The target is a putative transcriptional regulator from Rhodobacterales.

Target sequence: MTQKTSDIFIGIGARLAITRNETGLSQTDMAKEIGVSLRAYHSYEKGERGLPIEALVLLEEKFSVDVNWILLGSKAARVEHDIDALEEFETSLDRFLVEQGIRIKSEKRGAIVGRWYRSLTDGKEVPIEDVHTWIELLKE

Starting minibinder sequence: MSEQEKFIEEMREVAEEVKEKNPKAAGQAKDLENLADDYESGKVDPEYAGIVGAYSMKYLRKKLQ

The predicted pose of the binder on its target:
Amino acid sequence: MTQKTSDIFIGIGARLAITRNETGLSQTDMAKEIGVSLRAYHSYEKGERGLPIEALVLLEEKFSVDVNWILLGSKAARVEHDIDALEEFETSLDRFLVEQGIRIKSEKRGAIVGRWYRSLTDGKEVPIEDVHTWIELLKE
Amino acid sequence: MSEQEKFIEEMREVAEEVKEKNPKAAGQAKDLENLADDYESGKVDPEYAGIVGAYSMKYLRKKLQ
Repeated sequence: MTQKTSDIFIGIGARLAITRNETGLSQTDMAKEIGVSLRAYHSYEKGERGLPIEALVLLEEKFSVDVNWILLGSKAARVEHDIDALEEFETSLDRFLVEQGIRIKSEKRGAIVGRWYRSLTDGKEVPIEDVHTWIELLKE
Repeated sequence: MSEQEKFIEEMREVAEEVKEKNPKAAGQAKDLENLADDYESGKVDPEYAGIVGAYSMKYLRKKLQ
């Protein structure tokens, strides 16, 4: 259980360290805030052992940190990032449709946005220039 | 000088400058110094040191502005 578990704890520890830096606290200060010894805190960040669930609860309660991201990393989606990307895509889509003189029904426009969002969540950012194929396929 | 040695020196330089110019961030600067020492001595995973070191320097540099 040493190699694979260690890799998981190293990832969690690194993201914990990143999150702590975002709060502006030193390791000493954060250890105090979540009620652990500094020695234990060092071991959590280095990935020598797993961060206790109680510490995760205190981190979320006191600092509103992204616990899902600490635990899962890139597998956790951030709502604010998705909203920004959605706004940018909608703006680009509207500009494209106006420039090309294309009118599409609301249901088909919704399907295009939904398909784009599913691609985004799969890690495939699709520029608006590539969406024209989807428009053709959804004209039915 | 190896890329590791350059990175370690950079971490130490940032930590020193922060301690001098922003005493309220001295604790975070000390943490960066300790990371540099652990990286140099092989007491920490190199990938961890690279990621956390780069992020820590980015954050601390903001406190110099």

All structures here, and all verdicts on whether a mutation strengthens, weakens or preserves binding, are computed rather than measured.

## Round 1: D31R

Introducing D31R into the binder lowers its predicted affinity for the target. In the starting design, which serves as the first parent, Asp31 on helix 2 forms a salt bridge with target Arg20, rests against Ser26 and Gln27, and hydrogen-bonds to the Gln27 backbone. The variant cannot be placed reliably on the target. Arginine probably suffers from bringing a positive charge up to Arg20, and the parent keeps Asp31.

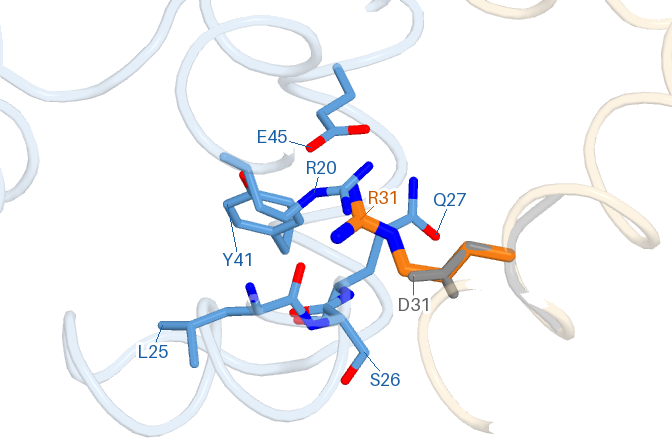
D31R laid onto the parent's pose, with the old side chain in gray, the new one in orange, and target residues including Arg20, Ser26 and Gln27 in blue. In every panel, a dashed line is a polar contact in that particular model; the discussion ignores those that don't recur across predictions.

## Round 2: Y55N

All told, the Y55N variant is predicted to bind the target far more strongly than the parent. Binder Tyr55, on helix 3, only leans on target Ile18. Asparagine keeps that contact and adds a hydrogen bond to target Asn21, which suggests that a compact amide suits this partly polar spot better than a bulky ring. Y55N is carried forward.

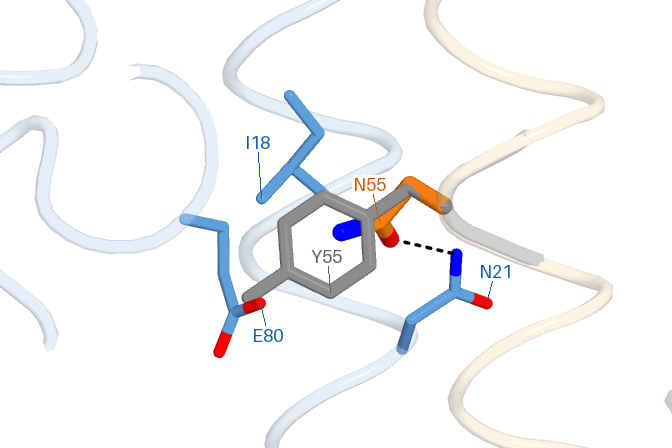
Y55N near target Ile18 and Asn21, with the old binder laid onto the new pose.

## Round 3: D31E

D31E seems to hurt predicted binding badly. Glutamate retains the charge that pairs binder Asp31 with target Arg20, yet no dependable complex emerges. Its extra methylene may push the carboxylate beyond the point where it can meet both Arg20 and the backbone of target Gln27. The parent is unchanged.

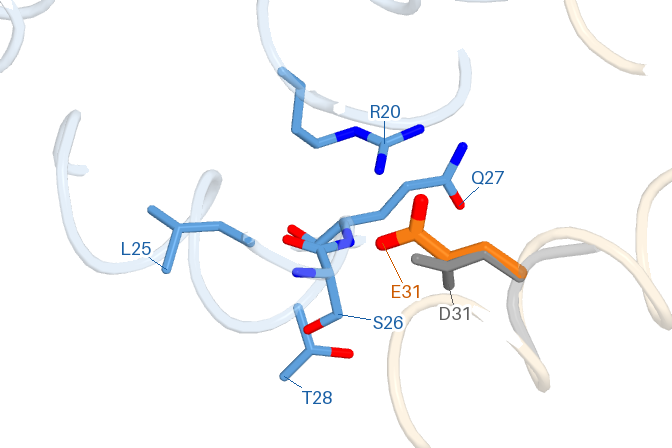
D31E superposed on the parent's pose, beside target Arg20, Ser26 and Gln27.

## Round 4: Y48F and S56P

Computed binding after Y48F and S56P, both on helix 3, is far worse than the parent's. Binder Tyr48 lies against target Ala14, Glu45 and Lys46 and hydrogen-bonds to the Glu45 backbone, while binder Ser56 hydrogen-bonds to target Asn21. The mutations remove both hydroxyls, and proline is also liable to distort the helix. The variant's position on the target is uncertain, and the two effects cannot be separated. Neither mutation is kept.

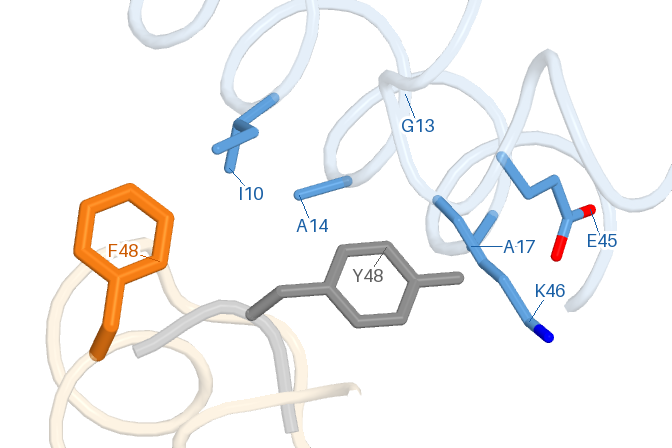
Y48F laid onto the parent's pose, near target Ala14, Glu45 and Lys46.

## Round 5: Y59Q

The Y59Q variant is expected to bind the target more avidly than the parent. On binder helix 3, Gln59 sits against target Asn21 and Glu22, just as tyrosine does. Elsewhere, binder Asp45 loses contact with target Ile10, and binder Ser56 loses its hydrogen bond to Asn21. A flexible amide may suit this polar patch, but the contacts do not account for the gain. Y59Q joins Y55N in the parent.

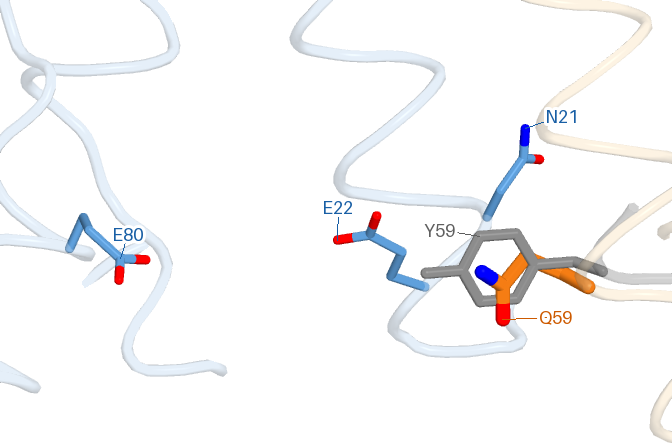
Y59Q with target Asn21, Glu22 and Glu80.

## Round 6: Q28L

Putting Q28L into the binder lowers its modelled affinity. Like Gln28, leucine at this helix 2 position covers the target loop of Gly24, Leu25 and Ser26, and binder Val44 even gains a contact with target Lys46. No lost contact explains the drop, though a nonpolar side chain may be a poor partner for the loop's polar backbone. Gln28 stays.

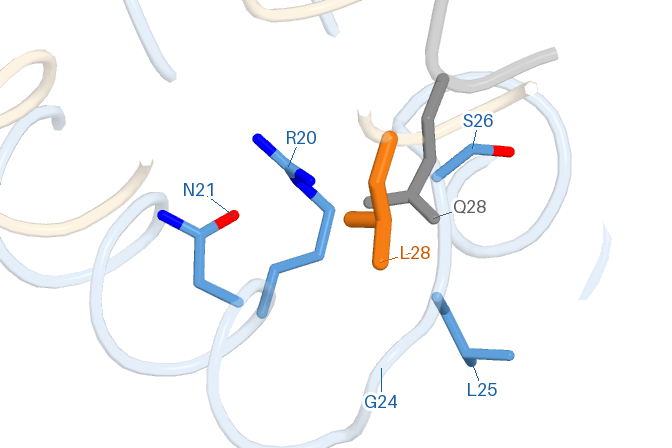
Q28L beside target Gly24, Leu25 and Ser26.

## Round 7: G27N and K63Y

Overall, the variant with G27N and K63Y is predicted to bind more weakly than the parent. Before and after mutation, binder position 27 on helix 2 only grazes target Ser26, and position 63 on helix 3 hardly reaches target Gly24. The contact changes are indirect: binder Gln28 trades its packing against Gly24 and Leu25 for a hydrogen bond to the Gly24 backbone, and binder Val44 meets target Lys46. Neither mutation can be singled out, and both are dropped.

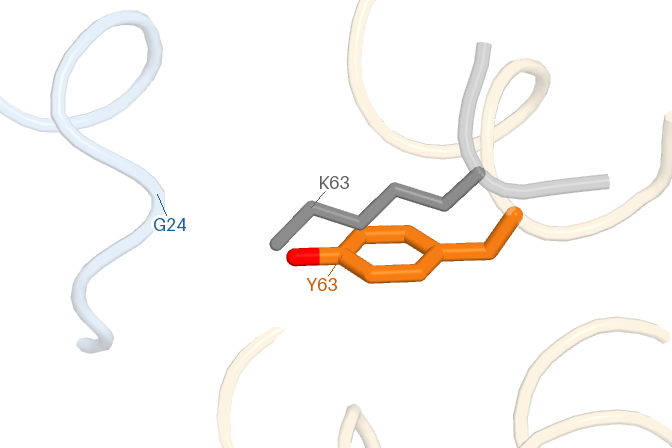
K63Y next to target Gly24.

## Round 8: Q28S and S56T

Together, Q28S and S56T seem to hurt computed binding. Binder Ser28 only skims target Gly24, Leu25 and Ser26, where glutamine fits closely. On helix 3, Thr56 contacts and hydrogen-bonds to target Asn21, but binder Gln59 loses touch with target Glu22. The lost packing may outweigh the added bond, although neither mutation is tested alone. The parent stands.

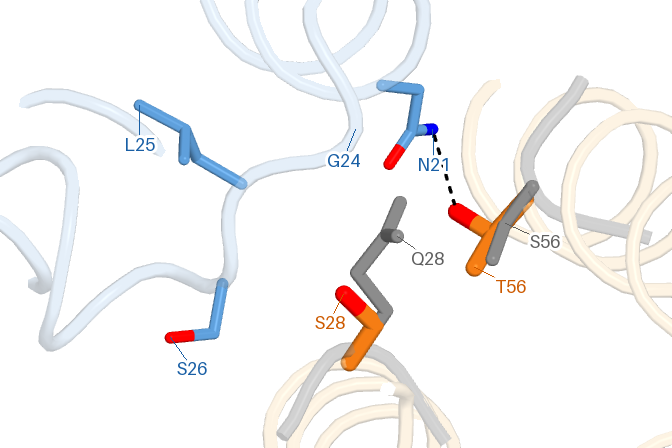
Q28S and S56T with target Asn21, Gly24, Leu25 and Ser26.

## Round 9: Q28D

Predicted binding after Q28D is far worse than that of the parent. Binder Gln28 lies along target Gly24, Leu25 and Ser26, whereas the variant has no well-defined bound position. Aspartate is charged and cannot donate a side-chain hydrogen bond, so it may be repelled by the loop's backbone carbonyls. The mutation is discarded.

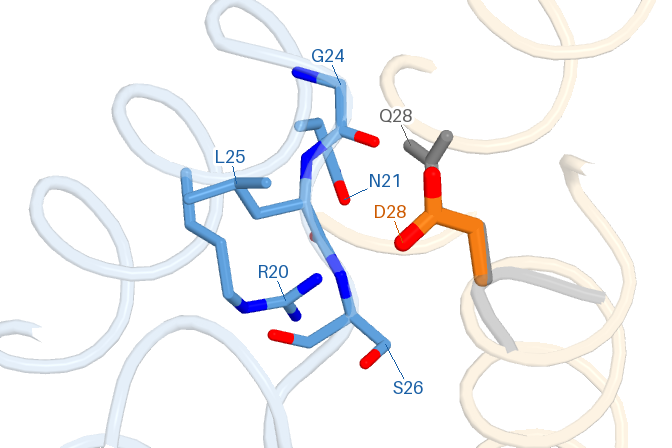
Q28D overlaid on the parent's pose, near target Gly24, Leu25 and Ser26.

## Round 10: D38Q and N55M

With D38Q and N55M, the binder is expected to bind far less avidly than the parent. Binder Asp38, on helix 2, forms a salt bridge with target Lys46, which neutral glutamine cannot reproduce. Methionine likewise lacks the amide that links binder Asn55 to target Asn21. Either loss could matter, but the modelled complex is too uncertain to show new contacts. Neither mutation goes forward.

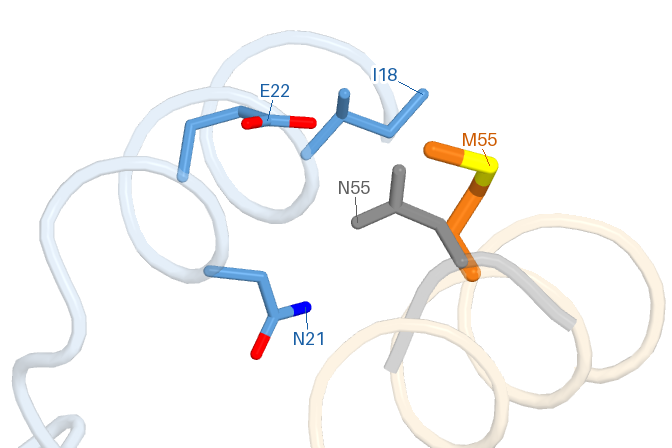
N55M with target Ile18, Asn21 and Glu22.

## Round 11: D31L and N55I

Introducing D31L and N55I sharply lowers predicted affinity. Both replace a polar binder side chain with a hydrocarbon of broadly similar size. Leu31 cannot form the salt bridge to target Arg20, and Ile55 cannot supply the hydrogen bond to target Asn21. No convincing bound arrangement appears, plausibly because one or both links are gone. The parent keeps Asp31 and Asn55.

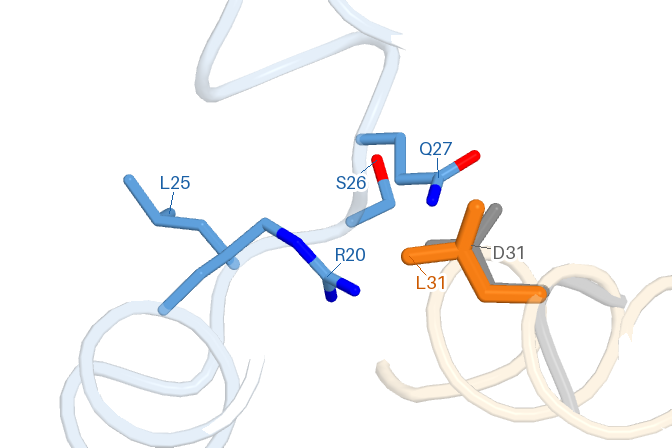
D31L laid onto the parent's pose, with target Arg20, Leu25, Ser26 and Gln27.

## Round 12: D31E

Made from a parent that now carries Y59Q, the D31E variant is predicted to bind much more weakly. The parent's Asp31 still engages target Arg20, Ser26 and Gln27, and glutamate again leaves the binder's placement in doubt. The agreement with round 3 supports the idea that side-chain length matters here as well as charge. Asp31 is retained.

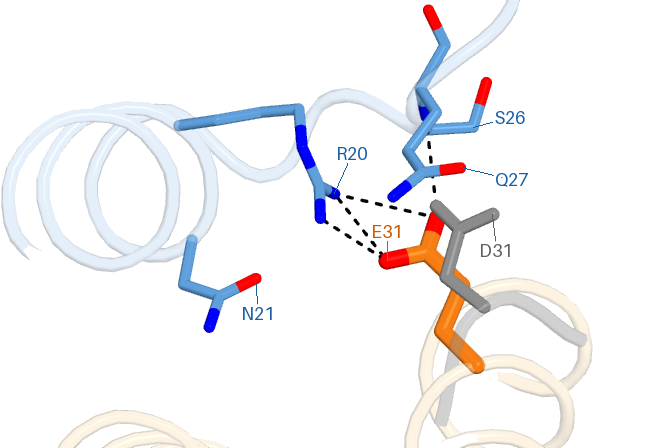
D31E with target Arg20, Asn21, Ser26 and Gln27.

## Round 13: Y48R and Q59K

The pairing of Y48R and Q59K appears to hurt modelled binding severely. Arginine replaces the binder ring that rests on target Ala14 and Glu45, along with the hydroxyl that can bond to the Glu45 backbone. Lysine replaces the neutral amide beside target Asn21 and Glu22. Although both positions neighbor a target glutamate, the positive charges yield no trustworthy complex. Each mutation's share is unknown, and both are left behind.

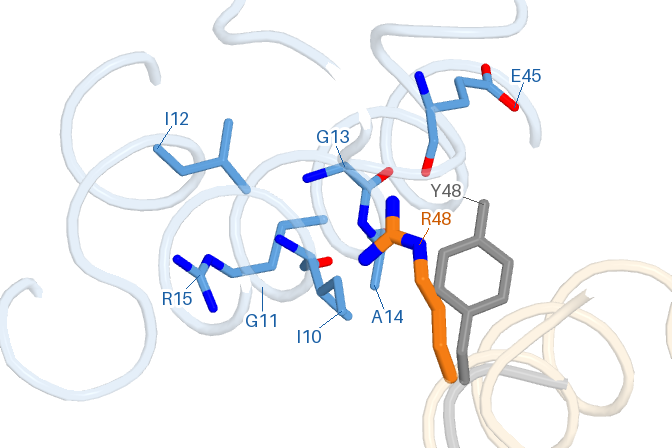
Y48R superposed on the parent's pose, near target Ile10, Ala14, Arg15 and Glu45.

## Round 14: K43E and D45L

Computed binding after K43E and D45L is better than that of the parent. Both positions lie in the binder loop between helices 2 and 3, and neither holds a steady contact in the parent. Glu43 now forms a salt bridge with target Lys46, which also pairs with binder Asp38, while Leu45 finds no lasting partner. The added charge pair is a plausible explanation, but no variant separates the mutations. Both enter the parent.

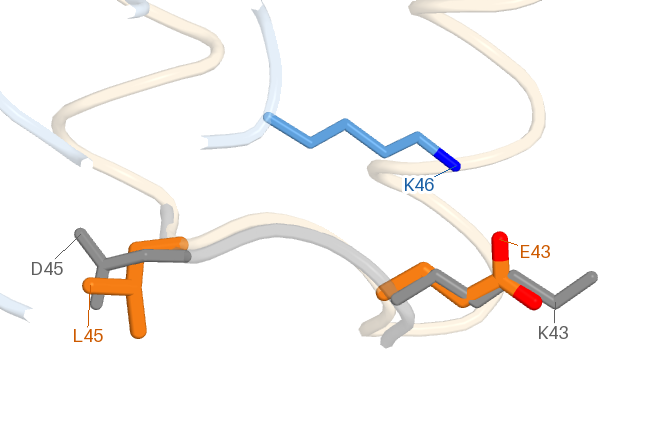
K43E and D45L with target Lys46.

## Round 15: Y48T

The Y48T variant is expected to bind less avidly than the parent. Binder Tyr48 packs against target Ala14 and Glu45 and bonds to the Glu45 backbone, whereas threonine merely brushes target Ile10 and Ala14. It has a hydroxyl but apparently lacks the reach and surface of tyrosine. A new contact between binder Leu45 and Ile10 does not make up the difference, so Tyr48 stays.

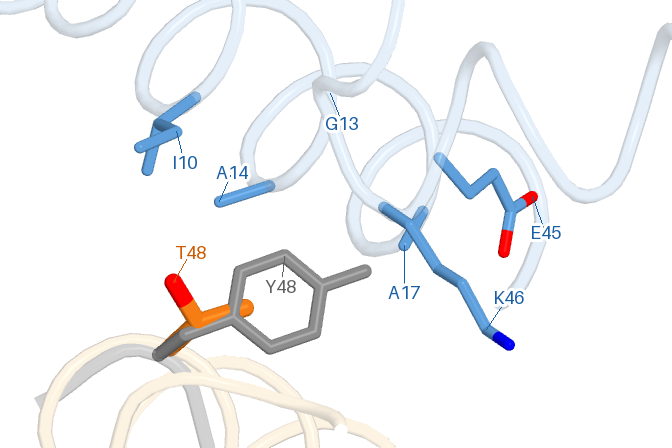
Y48T among target residues including Ile10, Ala14 and Glu45.

## Round 16: V52M

Bringing V52M into the binder greatly lowers its computed affinity. Val52, on helix 3, nestles against target Ala14 and Ala17. These small side chains probably let the two helices approach closely, leaving little room for methionine. The variant's bound position is too uncertain to confirm such crowding. The parent keeps Val52.

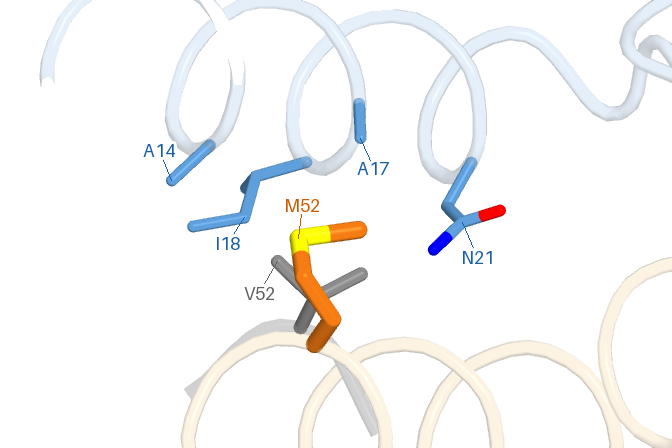
V52M with target Ala14, Ala17, Ile18 and Asn21.

## Round 17: Q28N

On balance, the Q28N variant is predicted to bind about as well as the parent. Binder Gln28 rests on target Gly24 and Leu25, while asparagine hydrogen-bonds to the backbone of both and lies against Ser26. The two arrangements seem to be an even trade. The contrast with the similarly sized aspartate in round 9 suggests that the neutral amide matters more than exact length. The parent retains Gln28.

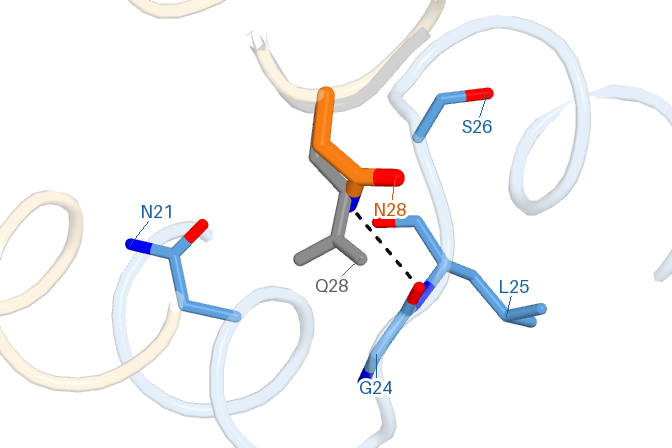
Q28N with target Asn21, Gly24, Leu25 and Ser26.

## The best design

The best design is the round 14 variant, which carries K43E, D45L, Y55N and Y59Q. It is predicted to bind far better than the starting design, and its interface is modelled with confidence.

Final sequence: MSEQEKFIEEMREVAEEVKEKNPKAAGQAKDLENLADDYESGEVLPEYAGIVGANSMKQLRKKLQ

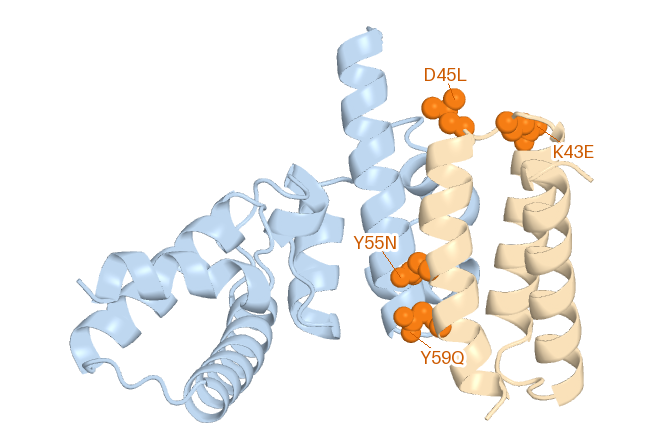
The whole final complex, with the target in pale blue, the binder in pale orange, and side chains that differ from the start as orange spheres.

## What this target wants from a binder

On binder helix 2, the predictions favor aspartate at position 31, where it meets target Arg20 and the Gln27 backbone. Even glutamate is a poor substitute. Position 28 does best with a neutral amide, glutamine or asparagine, against the target loop from Gly24 to Ser26. Acidic side chains at binder positions 38 and 43 appear to suit target Lys46, though that evidence comes from paired mutations.

On helix 3, the predictions favor Tyr48 to span target Ala14 and Glu45, and a compact hydrophobic Val52 against target Ala14 and Ala17. Around target Asn21, binder Asn55 and Gln59 each outperform tyrosine.

The predictions argue against a longer or positive side chain at binder position 31, aspartate or leucine at 28, a short residue such as threonine at 48, and methionine at 52. Methionine or isoleucine at 55, proline at 56, phenylalanine or arginine at 48, and lysine at 59 also warrant caution, although each is seen only alongside another mutation.